Student: The target is alkyl hydroperoxide reductase C, a peroxide-reducing enzyme.

Its sequence is: MSLIGTEVQPFRAQAFQSGKDFFEVTEADLKGKWSIVVFYPADFSFVCPTELEDVQKEYAELKKLGVEVYSVSTDTHFVHKAWHENSPAVGSIEYIMIGDPSQTISRQFDVLNEETGLADRGTFIIDPDGVIQAIEINADGIGRDASTLINKVKAAQYVRENPGEVCPAKWEEGGETLKPSLDIVGKI

The starting minibinder is: QPPSLAEMEAEILALFVKRGKGPSDPEEDEAELRGFLERGEITEVMYRRALALYREYKRQAAAR

Structure prediction before any mutation:
């Protein structure tokens, strides 16, 4: 059963973010603005740093769109800090890194491998009401392309801002026809 | 102001990942890691994780 259209349920976890003391994140932090939650299996692994660095490359544009980014693994926030300090790729990350050692977040999002205690490679786009709008889950070896998140977020924001409206067939068929007003956070 | 167990575990994990990438002596490194476990400075779960990561990085370093 898909989690699309469901609201994120209560959770409480500690997080690391570069330049800050550790702090608590709850489901309430996912309300009032758009959020992307990026699950990955483990800190200090060979593959996860490249995907997380790829998300960082899009972070400035995501912030301009009003989106906050959270990564999640079942490692503690202490391990996140140590990884950030000891990996060049991870050391560039500015977004929030949530520790899920209790596995409750990973289980709620249906990405927990119960045999290993590690999260699958899942990416969730969540609206300001805490409702899941888009999900991508990749098998091992299939890297995520963070550049695709920009268009998904813009589409999700447009649909939310225009209730009862679908992108007209002609608009969607026009390719880059997401209206510039959906892409522009500032006025001319 | 002594570090918590979780903080010590994270620091020790990072240390042994770094050692695995370098030229240090595996016999001495693994003995040191076992010492952290015996002194209660890491849990058995973290010991096994650190050891597995250490050995994998050592294998990769040897392969160039």

Where do they meet?

Tutor: The target's site combines loop residues Ala42 to Phe46 and Asp75 with helical Phe78, Val79, Ala82 and Asn86. The binder's first helix lies against target Phe44, Phe78 and Val79, while its third meets the loops. All structures and changes in binding here come from computation, not measurement.

Student: What happens with serine 4 to threonine and valine 17 to leucine in the binder?

Tutor: That design ranks far lower, so the start remains our baseline, the best so far. Binder Ser4, in a loop, grazes target Phe78, and Val17, in the first helix, rests on target Phe44. The variant has no reliable pose. Leucine may crowd Phe44, but neither substitution is isolated.

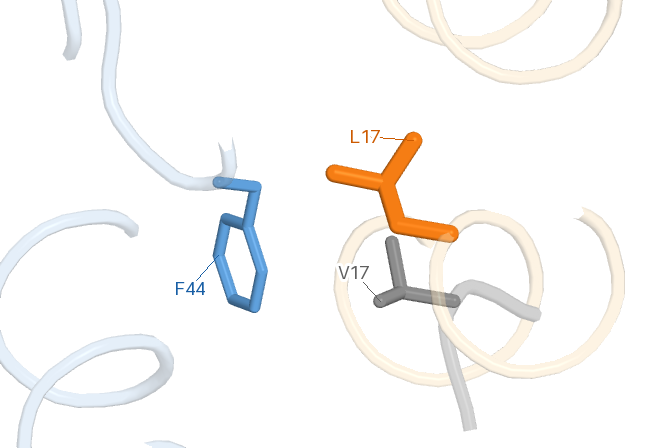
Valine 17 to leucine beside target Phe44, with the old side chain gray, the new one orange and the target blue. Each close-up shows one of several predicted models, with close polar atoms joined by dashes; the text goes by what most predictions agree on, which may be fewer bonds.

Student: And alanine 6 to proline?

Tutor: It is a predicted gain and joins the baseline. Both residues lie against target Phe78. Proline is often tolerated near the start of a helix, and its ring may fit that aromatic face more snugly.

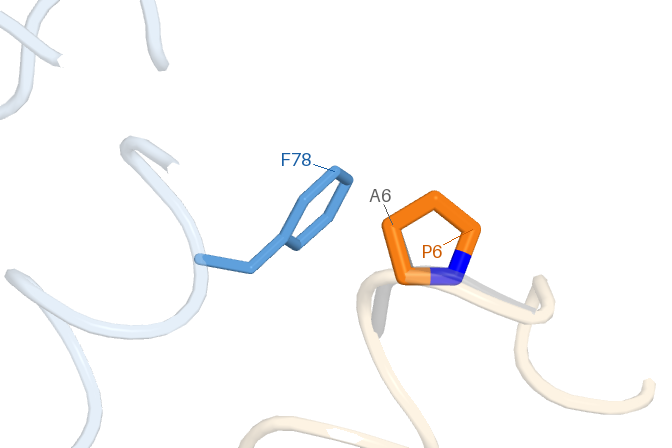
Alanine 6 to proline beside target Phe78.

Student: What about serine 4 to leucine, glutamate 7 to tyrosine and leucine 13 to valine?

Tutor: Together they are expected to hurt greatly. In the baseline's first helix, Glu7 leans on target Phe78 and Leu13 on target Phe44; afterward, the binder cannot be placed with confidence. Valine's shorter reach and poorer fit to helices might contribute.

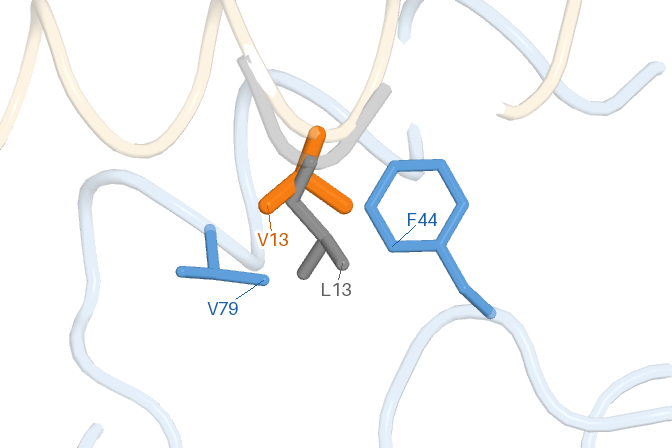
Leucine 13 to valine near target Phe44 and Val79.

Student: How does leucine 13 to phenylalanine fare alone?

Tutor: It underperforms badly in silico. Leucine's contact with target Phe44 gives way to an uncertain pose. Both side chains are hydrophobic, so size and shape probably matter here.

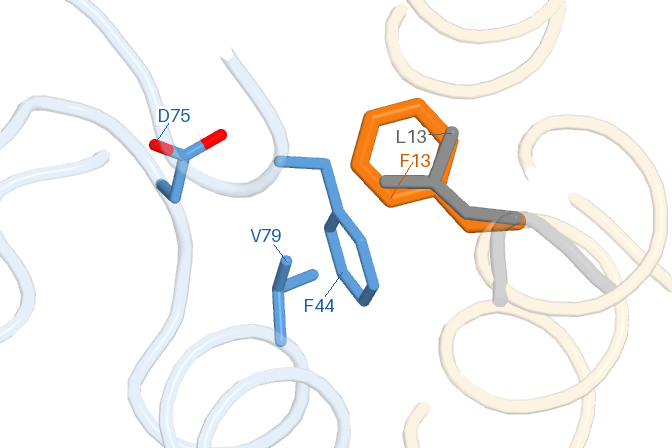
Leucine 13 to phenylalanine near target Phe44, Asp75 and Val79.

Student: What of glutamate 7 to aspartate, leucine 53 to alanine and tyrosine 57 to phenylalanine?

Tutor: The predicted loss is large. Binder Asp7 still meets target Phe78. In the third helix, however, Ala53 only brushes target Phe44, which leucine packs against. Binder Phe57 contacts target Phe44, Ser45 and Phe46, but lacks tyrosine's hydroxyl for hydrogen bonding to the Phe44 backbone. Either missing interaction could matter.

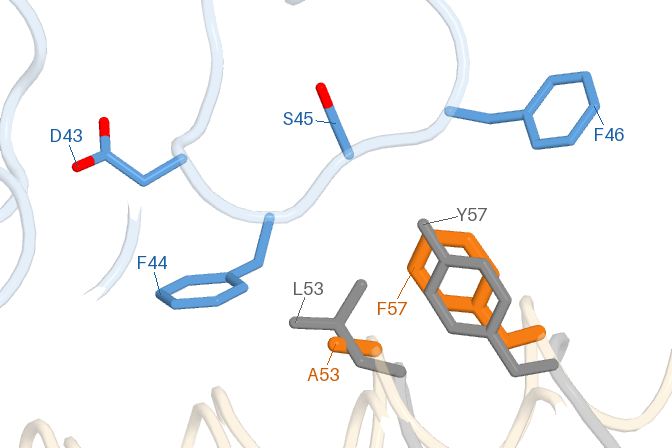
Tyrosine 57 to phenylalanine and leucine 53 to alanine, with target Asp43 through Phe46.

Student: And serine 4 to tryptophan, proline 6 to tryptophan and alanine 10 to isoleucine?

Tutor: This design is far inferior by the score. Baseline Pro6 sits on target Phe78, and Ala10 nestles against target Phe78 and Val79. With these bulkier residues no dependable pose emerges, perhaps because the first helix cannot approach closely enough.

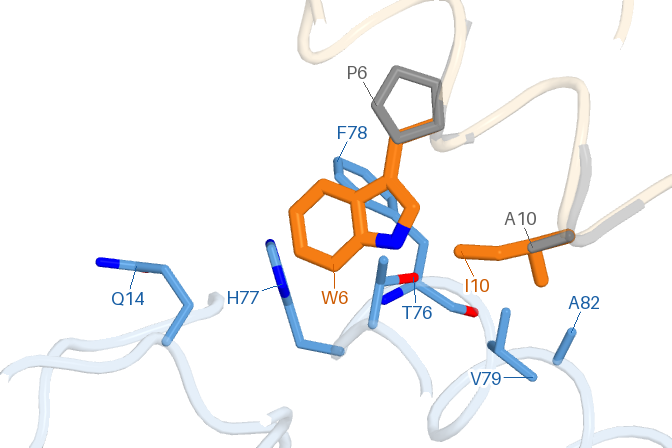
Alanine 10 to isoleucine and proline 6 to tryptophan, overlaid on the earlier pose near target Phe78 and Val79.

Student: How about arginine 49 to isoleucine with tyrosine 57 to isoleucine?

Tutor: The pair ranks much lower. Binder Arg49, in the third helix, forms a salt bridge with target Asp75 and a hydrogen bond to the target's Asp43 backbone. Isoleucine side chains can replace neither these nor the hydrogen bond of binder Tyr57, which may explain why the placement becomes uncertain.

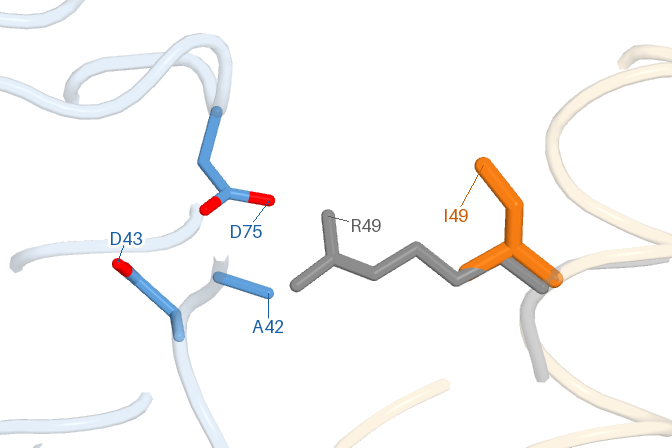
Arginine 49 to isoleucine, overlaid on the earlier pose near target Ala42, Asp43 and Asp75.

Student: What follows from alanine 50 to isoleucine and glutamine 60 to arginine?

Tutor: The design outperforms the baseline in silico, and both third-helix substitutions carry forward. Binder Gln60 skims target Phe46, whereas Arg60 lies against it, as arginine often does with aromatic rings. Position 50 has no lasting target contact either way, though isoleucine might firm up the binder itself. The credit cannot be divided.

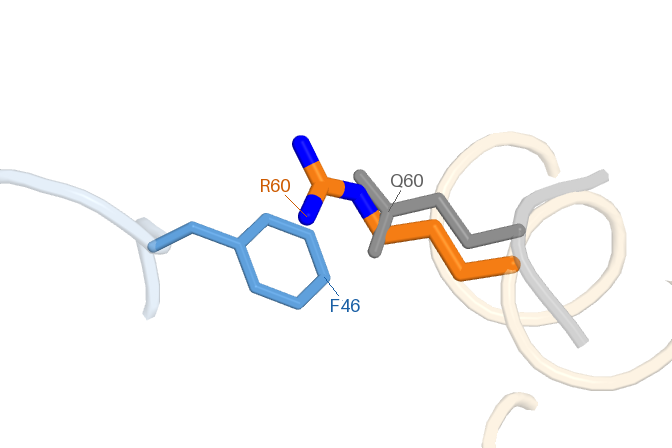
Glutamine 60 to arginine beside target Phe46.

Student: And lysine 21 to glutamine, glutamate 56 to glutamine and arginine 60 to glutamine?

Tutor: The rank is about the same, so the baseline stands. Binder position 21 stays off the interface, while 56 and 60 both keep their contact with target Phe46. That contact apparently needs no charge, which cautions against crediting Arg60 alone for the previous gain.

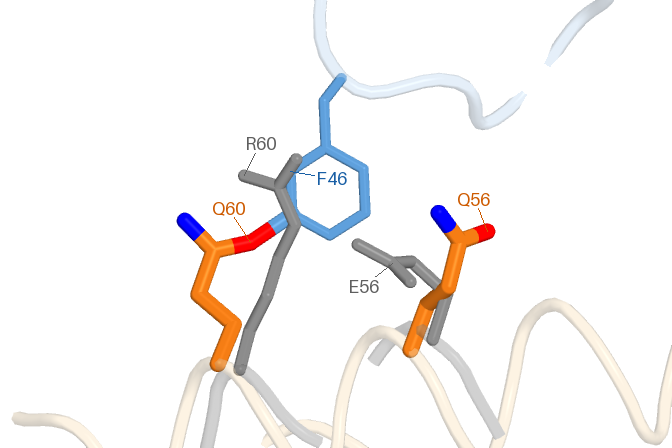
Glutamate 56 to glutamine and arginine 60 to glutamine beside target Phe46.

Student: What about methionine 8 to arginine, arginine 19 to lysine and glycine 20 to alanine?

Tutor: This combination is expected to help and becomes the baseline. None of these first-helix positions steadily touches the target, before or after, so contacts do not explain it. Alanine favors helices more than glycine does, making a steadier fold one possibility.

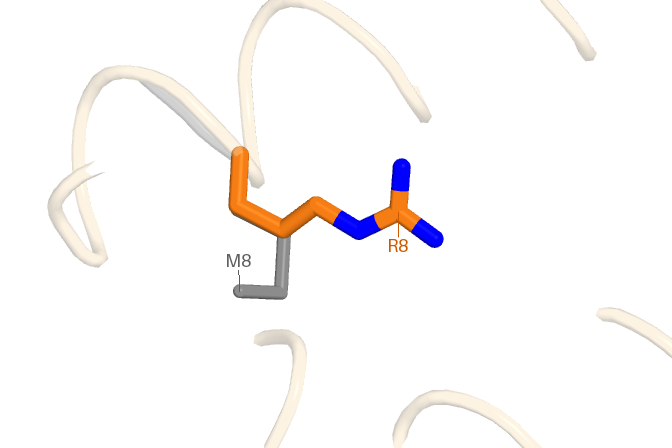
Methionine 8 to arginine, with no target residue close enough to draw.

Student: How do arginine 49 to lysine and tyrosine 57 to isoleucine compare?

Tutor: They bring a predicted loss. Binder Lys49 keeps the bonds to target Asp43 and Asp75. Binder Ile57 still touches target Phe46 but loses the hydrogen bond to Phe44, a plausible cause. A pose survives, unlike with isoleucine at both positions, suggesting that positive charge at 49 matters, although the baselines differ.

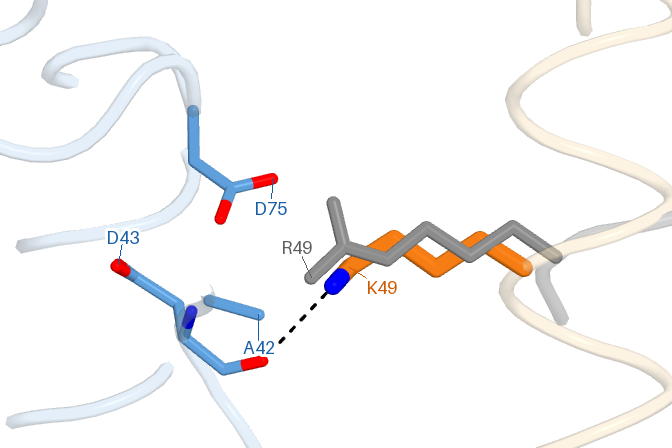
Arginine 49 to lysine near target Ala42, Asp43 and Asp75.

Student: And glutamate 41 to aspartate?

Tutor: It is roughly level by the score and is not kept. This binder loop residue retains its charge and has no stable target contact in either form.

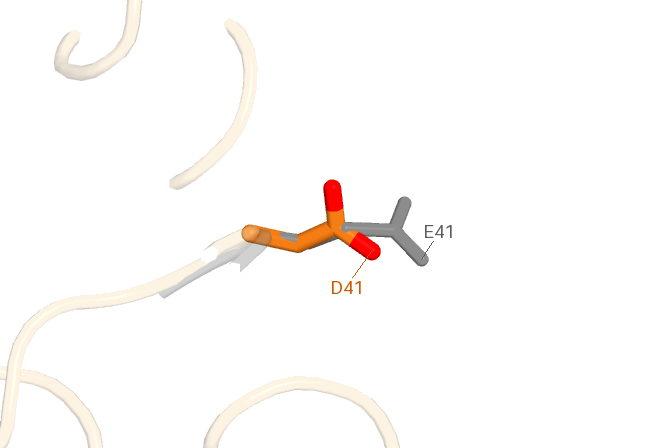
Glutamate 41 to aspartate, with no target residue in drawing range.

Student: What happens with alanine 10 to arginine and leucine 13 to phenylalanine?

Tutor: The design underperforms severely in silico. Baseline Ala10 and Leu13 together cover target Phe44, Phe78 and Val79, whereas the variant finds no convincing placement. Phenylalanine alone causes a large predicted loss in an earlier design, so arginine's share is unknown.

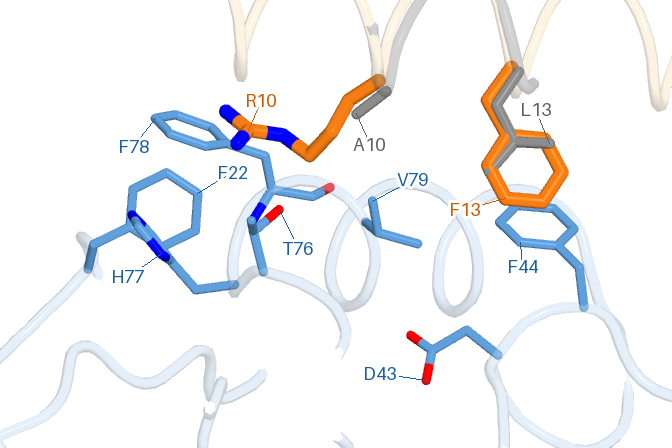
Alanine 10 to arginine and leucine 13 to phenylalanine, overlaid on the earlier pose near target Phe44, Phe78 and Val79.

Student: What of alanine 10 to lysine, alanine 14 to aspartate and tyrosine 57 to tryptophan?

Tutor: They rank far lower, with no trustworthy pose. Binder Ala10 faces hydrophobic residues, and Ala14 lightly touches target Ala82 and Asn86, so charges may sit poorly there. Tryptophan also adds bulk and lacks the hydroxyl that binder Tyr57 offers target Phe44. Any of these could contribute.

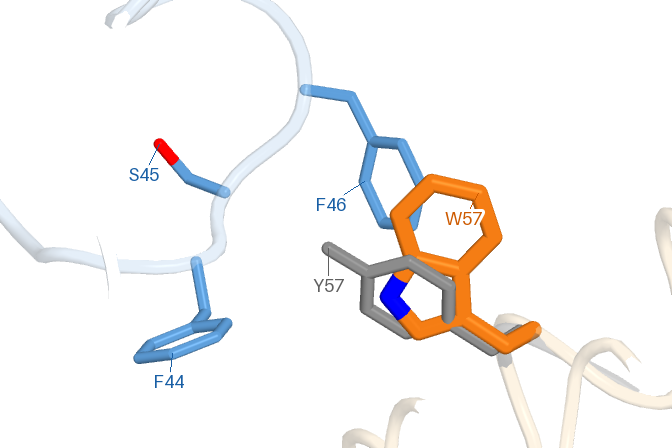
Tyrosine 57 to tryptophan, overlaid on the earlier pose near target Phe44, Ser45 and Phe46.

Student: And glutamine 1 to serine?

Tutor: Essentially no change is predicted, and the baseline stays. Neither residue, at the binder's tip, holds a contact with the target.

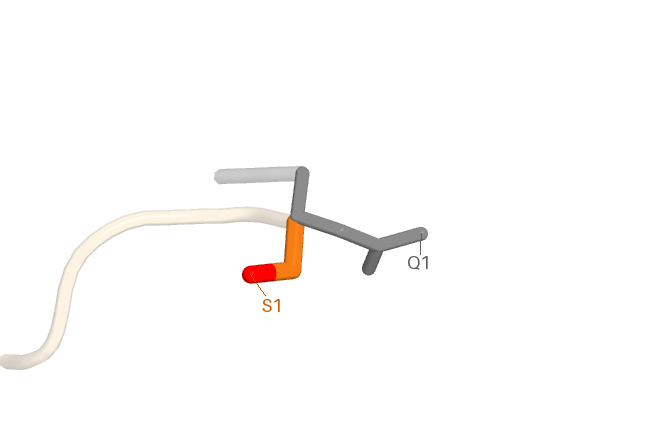
Glutamine 1 to serine, with no target residue near enough to show.

Student: Which design is best overall?

Tutor: The one carrying Pro6, Arg8, Lys19, Ala20, Ile50 and Arg60. It is far superior to the start by the score, and its interface is predicted with confidence.

Its sequence is: QPPSLPEREAEILALFVKKAKGPSDPEEDEAELRGFLERGEITEVMYRRILALYREYKRRAAAR

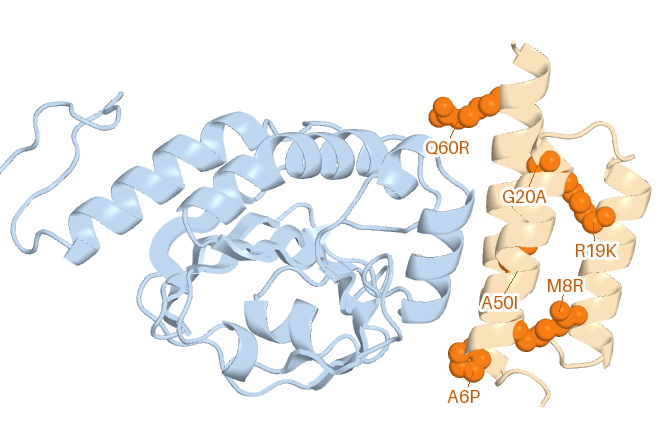
The final complex, with the target pale blue, the binder pale orange and side chains that differ from the start as orange spheres.

Student: What does this target want from a binder?

Tutor: The predictions favor close packing around target Phe44, Phe78 and Val79. The binder supplies compact Pro6, small Ala10, the long side chain of Glu7, and aliphatic Leu13, Val17 and Leu53. They also favor polar anchors: a positive residue at binder position 49 for target Asp43 and Asp75, and tyrosine at 57 for the target's Phe44 backbone. Long polar side chains at binder 56 and 60, charged or neutral, can cover target Phe46.

They argue against phenylalanine at binder position 13. Less certainly, because those substitutions come in groups, they also disfavor bulk or charge at 10, a shortened side chain at 53, and loss of the anchors at 49 and 57.